An arginine on one of the target's helices sits in the middle of this site, with a methionine and an alanine beside it and acidic residues on either flank. The target is a peptidoglycan-binding protein from Nonomuraea turkmeniaca, possibly a single domain of it, and the binder is an antibody Fv. The structures here are models, and every effect on binding is a prediction drawn from them rather than a measurement.

Target sequence: MPVLEVGDDCYDVKTLRANLFARGGLNEKVYGGAVGLRSWLESTKYDAALREDVMAFQRRMNLADDGVVGAKTWPALLRVP

Starting design: VH: QVQLQQSGAELVKPGASVKLSCKASGYTFTLSFMQWVKQRPGQGLEWIGEIFIRQDTTNYNQKFKGKATLTVDTSSSTAYMQLSSLTSEDSAVYYCANRNSTRQYWGQGTTLTVSS VL: DVVMTQTPLSLPVSLGDQASISCRSSQSFDDDDAEYGPHWYLQKPGQSPKLLIYKVSSLASGVPDRFSGSGSGTDFTLKISRVEAEDLGVYFCSQSLQLPTTFGGGTKLEIK

Predicted complex (target, then binder):
């Protein structure tokens, strides 16, 4: 899995967003409710807002909360219990 | 210029509640999270908890669950901490501290005195 | 909770001295590319804490290069190559890898 951070623009950002959403618990204002969800999921841009959402996940998972999706954050996002 | 302006000193009686505020300016309030820290002389620094403003979600130090409640008002760029059932052990300086992924800033602190 | 233990508690110095402050964690930090190590803060008298060093060794913006951080595993060190009057105060280390965030007990850097 590639390392993702703010400024990246690639398909893997969509995978990140999809996994972040699928885990549940995102406040719907993060993606603009049901109306905004599709557009949010389709974005390939790792923007400052997504970085904050990743940091919140990292804190909850006892990961370094640097907003960088790397070798420890990807397994946490993708892990099936 | 990033600035966190905290509310003024409070003198309160045991058993009461108090709501401390932390007004942010100079940055995009929702692209950060706000932490709260307690400092008593001789006790060092204690992390109370944090609120991720964009998600409106909180993490609390277990020690402060039931004591502290963290909220935000995004329209005024202000974070709040309510402390309930106050005792003399709650007398301290309380700091808000903002962190986004690249920077960290602290407010000036609010002194809370709980006296009988 | 991860315990952060600082030594010494008090460090008297003369201006121009080298100073070294130790921080030991109760759990090992991973020292791979993720850089999970502690942060360092200075609290000057009458002021709030200010970030000096993050992730073991990275200097915060505006912090002079006479400050340095090092370490791995459980043992970490902040060094000041030449102490200046503006460096006096209480130094804290902290970790934010695991909830709750925890701080060391502090080291007071003061004039002898």
């Amino acid at each position: 899995m590639p390392v993702l951070e703010v400024g990246d623009d690639c398909y893997d950002v969509k995978t990140l967003r999809a996994n972040l959403f699928a885990r549940g618990g995102l406040n719907e204002k993060v993606y603009g409710g049901a109306v905004g969800l599709r557009s949010w999921l389709e974005s390939t841009k790792y923007d400052a807002a997504l970085r904050e959402d990743v940091m919140a996940f990292q804190r909850r998972m006892n990961l370094a909360d640097d907003g960088v999706v790397g070798a420890k954050t990807w397994p946490a996002l993708l892990r099936v219990p | 210029q990033v600035q966190l302006q905290q509310s003024g000193a409070e003198l309160v009686k045991p058993g009461a509640s108090v709501k401390l505020s932390c007004k942010a300016s100079g940055y995009t309030f929702t692209l950060s999270f706000m932490q709260w820290v307690k400092q008593r002389p001789g006790q060092g620094l204690e992390w109370i908890g944090e609120i991720f403003i964009r998600q409106d979600t909180t993490n609390y130090n277990q020690k402060f669950k039931g004591k502290a409640t963290l909220t935000v008002d995004t329209s005024s760029s202000t974070a709040y901490m309510q402390l309930s059932s106050l005792t003399s052990e709650d007398s301290a300086v309380y700091y808000c501290a903002n962190r986004n992924s690249t920077r960290q800033y602290w407010g000036q602190g609010t002194t809370l005195t709980v006296s009988s | 909770d991860v315990v952060m233990t600082q030594t010494p508690l008090s460090l008297p110095v003369s201006l121009g001295d080298q100073a070294s402050i130790s921080c030991r964690s109760s759990q090992s930090f991973d020292d791979d590319d993720a850089e999970y190590g502690p942060h360092w803060y200075l609290q000057k008298p009458g002021q709030s804490p200010k970030l000096l060093i993050y992730k073991v060794s990275s200097l915060a913006s505006g912090v002079p290069d006479r400050f340095s951080g090092s370490g791995s595993g459980t043992d970490f060190t902040l060094k000041i190559s030449r102490v200046e009057a503006e460096d006096l105060g209480v130094y804290f280390c902290s970790q934010s890898l695991q909830l709750p965030t925890t701080f060391g007990g502090g080291t007071k850097l003061e004039i002898k």

Numbering runs sequentially along each chain rather than following an antibody scheme. The central arginine is target R59. Each trial is built on and compared with the parent, the best design so far, and its changes carry forward only if they improve on it.

## Trial 1

Flag on R to K at heavy-chain position 99 with L to T at light-chain position 99: possible large loss of predicted affinity. In the parent, heavy-chain R99 in CDR-H3 forms a salt bridge with target D65, while light-chain L99 in CDR-L3 packs against target R59 and hydrogen-bonds through its backbone to target N62. The variant cannot be placed reliably. Lysine keeps the charge but lacks arginine's broad hydrogen-bonding head, and threonine offers less nonpolar surface than leucine; either could matter.

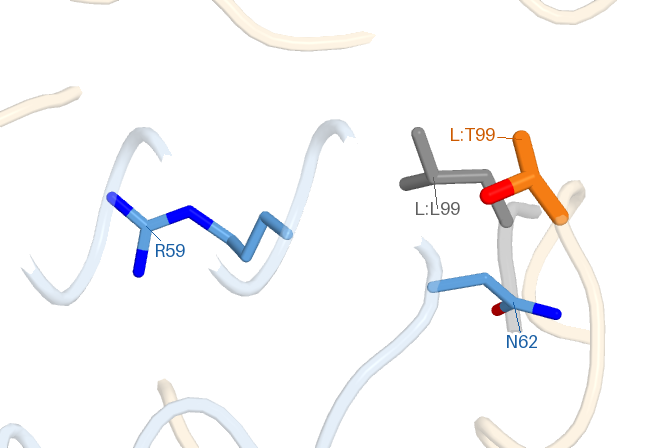
L to T at light-chain position 99, with the old side chain gray, the new one orange, and target R59 and N62 blue. Only one of the repeated predictions is pictured each time, with dashes for its possible hydrogen bonds; some don't hold up in repeat predictions, and the text doesn't count them.

## Trial 2

Assessed D to G at heavy-chain position 56 with N to D at heavy-chain position 100; the binder is predicted to underperform the parent badly. Heavy-chain D56 in CDR-H2 only grazes target N27, and heavy-chain N100 in CDR-H3 only grazes target E52 and M55. Such faint contacts do not explain why no dependable pose emerges. Glycine may loosen its loop, or the new charge may be unwelcome.

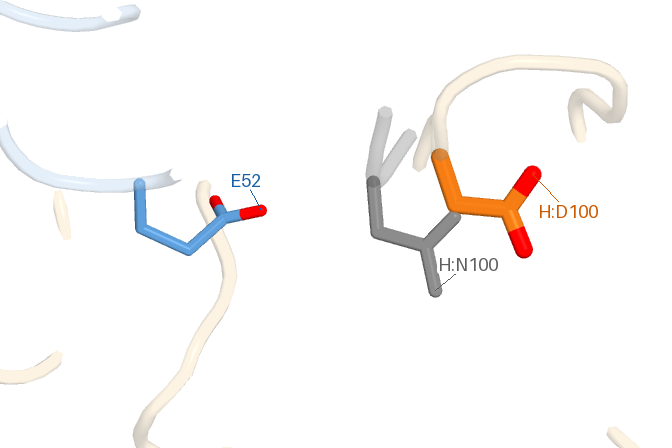
N to D at heavy-chain position 100, overlaid on the parent's pose beside target E52.

## Trial 3

With S to K at heavy-chain position 32 and L to Q at light-chain position 99, the binder is expected to bind less tightly. In CDR-H1, heavy-chain K32 loses the serine's backbone hydrogen bond to target E52 and forms no salt bridge, though neighboring F33 picks up a backbone bond there. Light-chain Q99 still packs against target R59 and bonds to its backbone, but gives up the bond to target N62. The salt bridge from light-chain D30 to target K72 also goes. The cost cannot be assigned to either change alone.

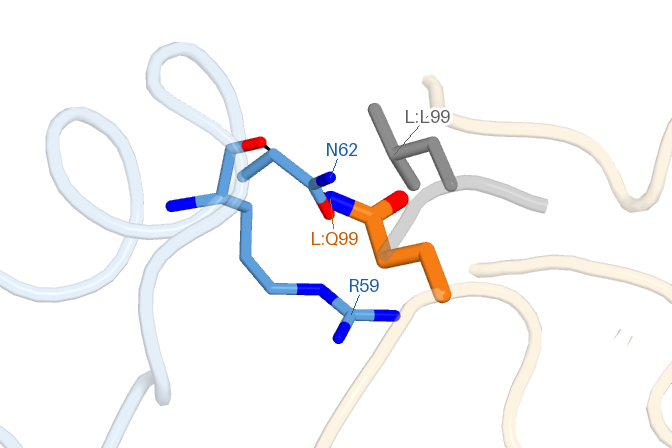
L to Q at light-chain position 99, with target R59 and N62.

## Trial 4

If the binder takes on E to A at heavy-chain position 50, its engagement with the target is predicted to be severely impaired. Heavy-chain E50 in CDR-H2 forms a salt bridge with target R59, and with alanine the model finds no convincing complex. This lone change suggests that the arginine, surrounded by binder residues, needs a counter-charge.

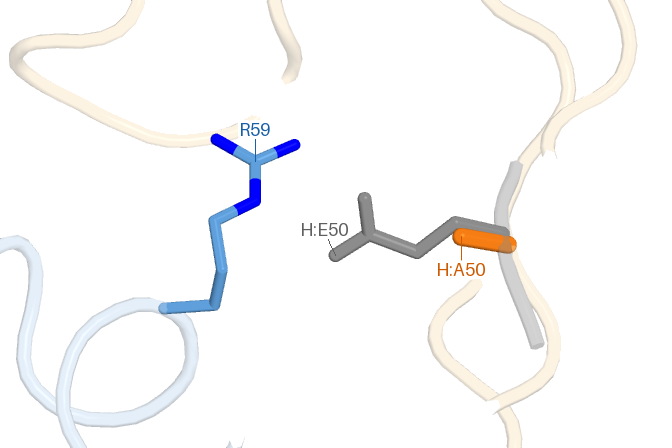
E to A at heavy-chain position 50, overlaid on the parent's pose beside target R59.

## Trial 5

In silico, F to D at heavy-chain position 52 should sharply lower affinity for the target. This CDR-H2 phenylalanine lies across target M55, A56 and R59, and the aspartate variant has no trustworthy pose. Although an acid could in principle pair with the arginine, it probably cannot replace a ring covering nonpolar helix surface, especially with target E52 and D53 nearby.

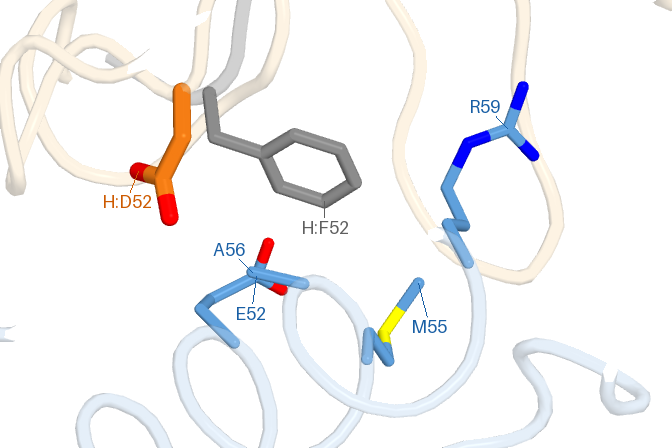
F to D at heavy-chain position 52, with target E52, M55, A56 and R59.

## Trial 6

Flag on F to Y at heavy-chain position 52 with S to R at light-chain position 96: possible steep drop in predicted affinity. Heavy-chain Y52 hydrogen-bonds to target E52 and D53 and still touches A56, but leaves target M55 and R59. In CDR-L3, light-chain R96 trades a backbone bond to target R59 for a salt bridge with target D65. Heavy-chain R54 also loses its bonds to the backbone of target V30 and A49. The new polar contacts apparently fail to repay what is displaced.

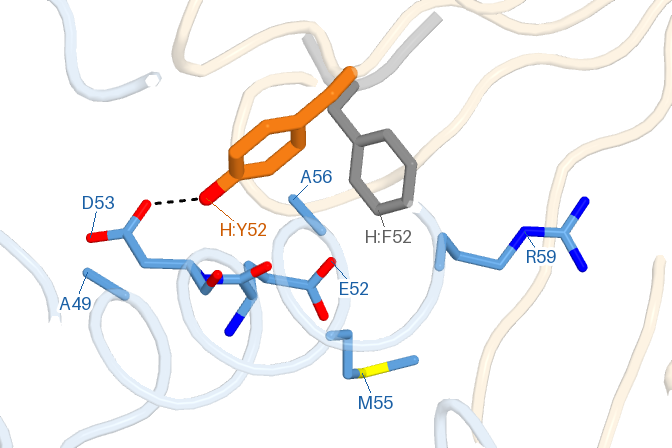
F to Y at heavy-chain position 52, with target E52, D53, M55, A56 and R59.

## Trial 7

Assessed Q to W at heavy-chain position 55; the binder is predicted to fall far short of the parent. This CDR-H2 glutamine hydrogen-bonds to target D53 and, through its backbone, to target N27. With tryptophan, the binding mode is uncertain. A large, rigid ring may fit poorly where a flexible amide meets polar partners.

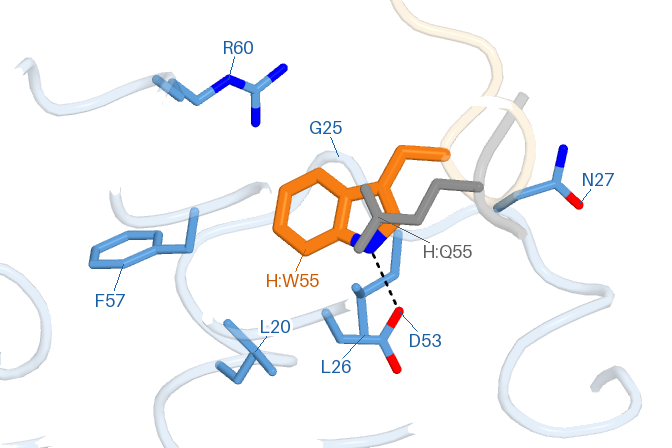
Q to W at heavy-chain position 55, with target residues including L26, N27 and D53.

## Trial 8

With F to V at heavy-chain position 52 and Q to T at heavy-chain position 55, the binder is expected to bind much less tightly. No reliable pose results. Valine stays nonpolar and threonine polar, but both are short and branched near the backbone. They may lack the reach to cover target M55, A56 and R59 and to bond with target D53, respectively.

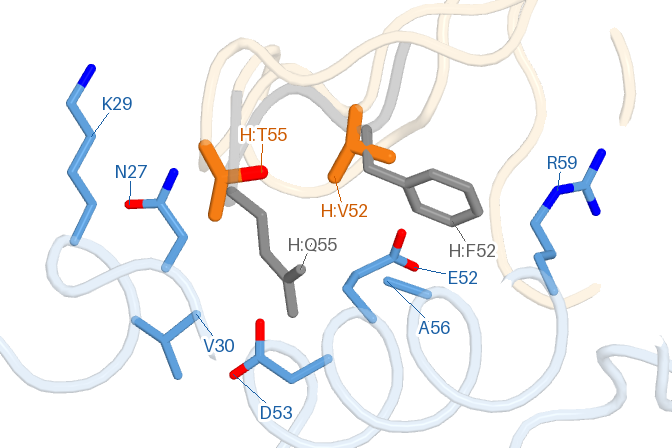
F to V at heavy-chain position 52 and Q to T at 55, with target residues including N27, D53, A56 and R59.

## Trial 9

If the binder takes on L to S at light-chain position 97, its engagement with the target is predicted to be enhanced. The CDR-L3 leucine packs against target L63 and A64, whereas serine makes a backbone-to-backbone hydrogen bond with A64. The smaller side chain plausibly lets the two loops settle together.

Light-chain D31 now packs against target A64 in place of light-chain Y36, and heavy-chain F33 gains a backbone bond to target E52. The gain comes despite heavy-chain E50 nearing the like-charged target D65. This variant becomes the parent.

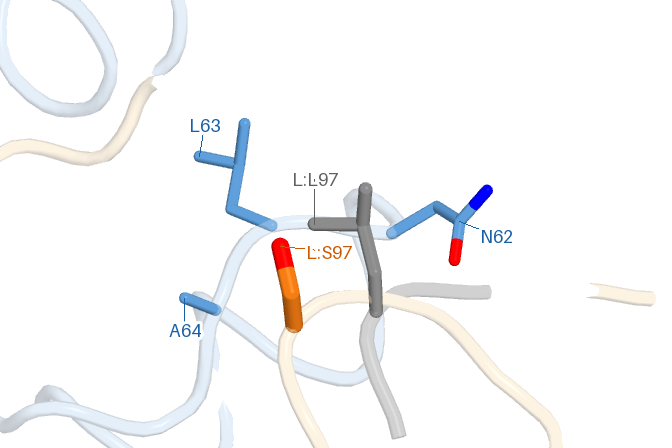
L to S at light-chain position 97, with target N62, L63 and A64.

## Trial 10

In silico, S to E at heavy-chain position 101 with S to Y at light-chain position 97 should lower affinity for the target. Heavy-chain S101 in CDR-H3 rests against target M55 in this parent; glutamate instead forms a salt bridge with target R51 but comes close to the acidic target D66. Light-chain Y97 loses the backbone bond to target A64 and only brushes that loop. Charge repulsion and added bulk are both plausible causes.

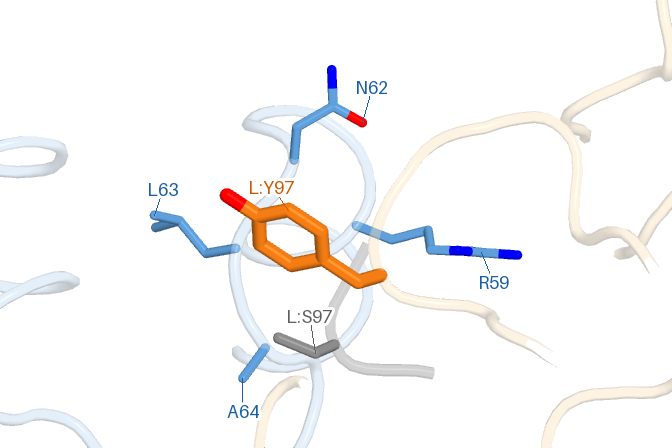
S to Y at light-chain position 97, with target R59, N62, L63 and A64.

## Trial 11

Flag on S to P at light-chain position 96: possible loss of predicted affinity. In the parent, this serine hydrogen-bonds to target D65 and, through its backbone, to target R59. Proline keeps only the backbone bond. Contacts also shift across the heavy chain, where D56 gains a salt bridge with target K29. The missing hydroxyl and a stiffer CDR-L3 are the likeliest costs.

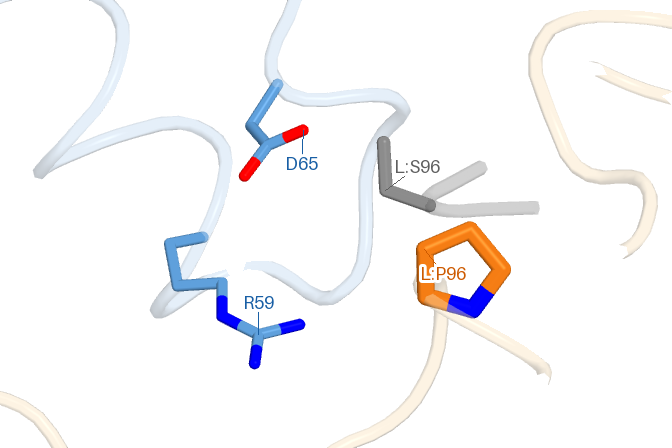
S to P at light-chain position 96, with target R59 and D65.

## Trial 12

Assessed S to L at heavy-chain position 32 with N to D at heavy-chain position 100; the binder is predicted to outperform the parent. Heavy-chain L32 only skims target E52, as the serine does, and heavy-chain D100 touches target R51 more lightly than the asparagine does. The contacts do not explain the gain, though attraction toward that arginine or steadier loops could contribute.

Both changes carry into the new parent, and neither can be credited alone. The same aspartate appears in trial 2, which points to the glycine as the problem there, although the parents differ.

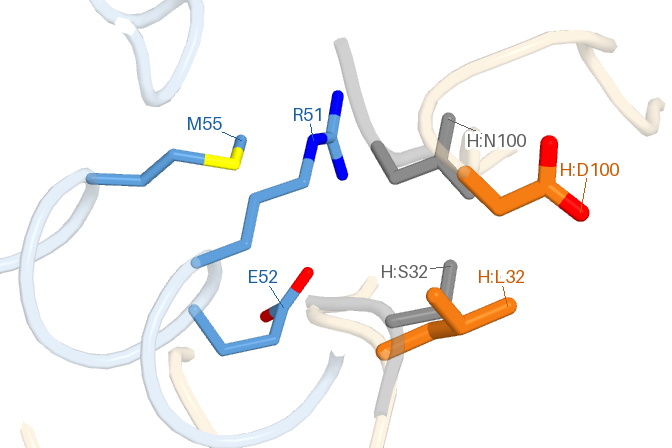
S to L at heavy-chain position 32 and N to D at 100, with target R51, E52 and M55.

## Trial 13

With L to D at heavy-chain position 31, the binder is expected to bind far less tightly. The CDR-H1 leucine packs against target A49, and aspartate lies against both A48 and A49. Alanines offer a carboxylate nothing in return for the water it sheds, which may account for the drop. Across the interface, light-chain S97 also loses its backbone bond to target A64.

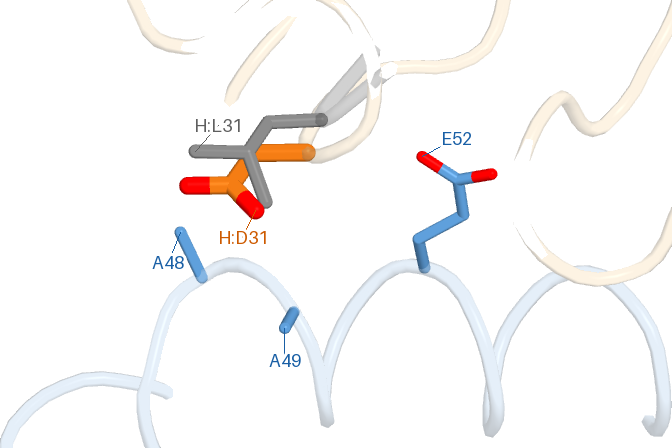
L to D at heavy-chain position 31, with target A48, A49 and E52.

## Trial 14

If the binder takes on R to N at heavy-chain position 99 and S to D at light-chain position 97, its engagement with the target is predicted to be greatly impaired. Heavy-chain R99 holds target D65 by both a salt bridge and a bond to its backbone, while light-chain S97 bonds to target A64. The model cannot settle on a pose for the variant. Removing a positive charge and adding a negative one, both near this acidic loop, may compound the damage.

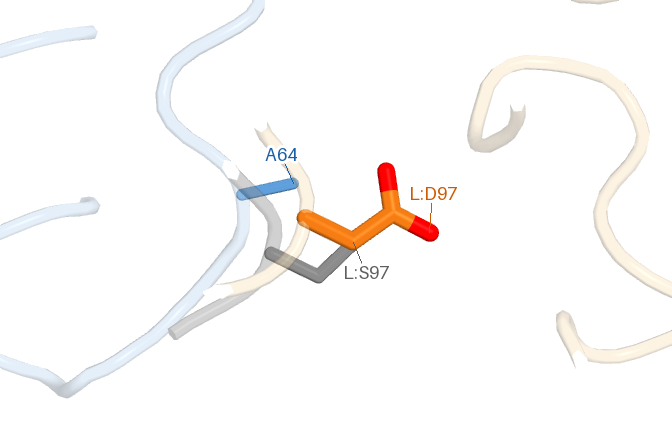
S to D at light-chain position 97, with target A64.

## Trial 15

In silico, D to Y at heavy-chain position 100 should lower affinity for the target considerably. The aspartate only grazes target R51, and tyrosine makes no consistent target contact. The losses appear elsewhere: heavy-chain F33 lets go of target E52 and M55, and heavy-chain Q55 loses its backbone bond to target N27. The bulky ring may disturb how the heavy-chain loops sit together.

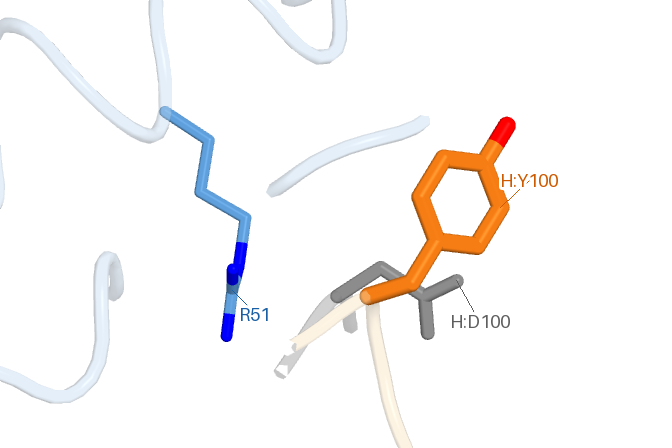
D to Y at heavy-chain position 100, with target R51.

## Trial 16

Flag on R to L at heavy-chain position 54: possible major loss of predicted affinity. This CDR-H2 arginine forms a salt bridge with target D53, bonds to the backbone of target V30, and packs against V30 and A49. The leucine variant yields no credible complex. Leucine could supply some packing but neither polar interaction, so the charged head probably matters.

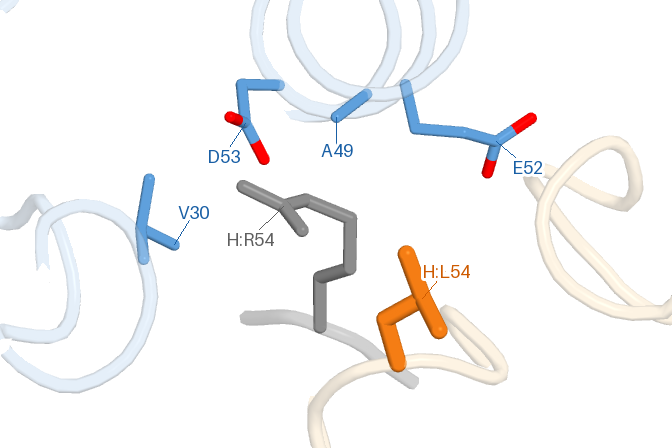
R to L at heavy-chain position 54, overlaid on the parent's pose with target V30, A49, E52 and D53.

## Trial 17

Assessed F to A at both heavy-chain positions 33 and 52; the binder is predicted to trail the parent by a wide margin. In the parent, the two rings together cover target E52, M55, A56 and R59. The alanines make only glancing contact with the last two. Light-chain S96 and T101 also lose their hydrogen bonds to target D65 and R59, respectively, suggesting that the aromatic pair helps seat both chains.

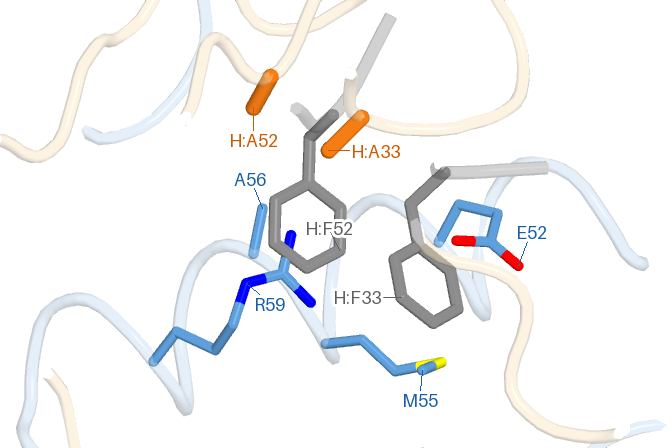
F to A at heavy-chain positions 33 and 52, with target E52, M55, A56 and R59.

## The final design

The best design comes from trial 12 and carries L to S at light-chain position 97, S to L at heavy-chain position 32 and N to D at heavy-chain position 100. It is predicted to bind far better than the starting design, and its interface is modeled with confidence.

Final design: VH: QVQLQQSGAELVKPGASVKLSCKASGYTFTLLFMQWVKQRPGQGLEWIGEIFIRQDTTNYNQKFKGKATLTVDTSSSTAYMQLSSLTSEDSAVYYCANRDSTRQYWGQGTTLTVSS VL: DVVMTQTPLSLPVSLGDQASISCRSSQSFDDDDAEYGPHWYLQKPGQSPKLLIYKVSSLASGVPDRFSGSGSGTDFTLKISRVEAEDLGVYFCSQSSQLPTTFGGGTKLEIK

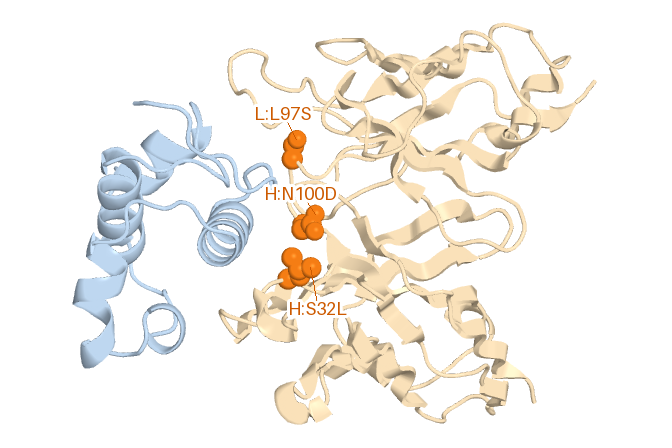
The whole final complex, with the target pale blue, the binder pale orange, and side chains that differ from the start as orange spheres.

## What the target wants

The predictions favor enclosing target R59 with an acid at heavy-chain position 50, leucine at light-chain 99 and a hydrogen bond from light-chain T101. Beside it, the helix surface around target M55 suits phenylalanines at heavy-chain 33 and 52, and target A49 suits a nonpolar residue at heavy-chain 31.

On the flanks, they favor arginines at heavy-chain 54 and 99, facing target D53 and D65, and a flexible amide at heavy-chain 55 near target N27. The target loop holding A64 and D65 suits small, uncharged serines at light-chain 96 and 97. Leucine at heavy-chain 32 and aspartate at heavy-chain 100 are favored as a pair.

The predictions argue against acids on the nonpolar patches, shrinking the aromatic pair, stripping the charged anchors, and large rings at heavy-chain 55 or 100. They also give little reason to chase a new salt bridge at the expense of existing packing and backbone hydrogen bonds.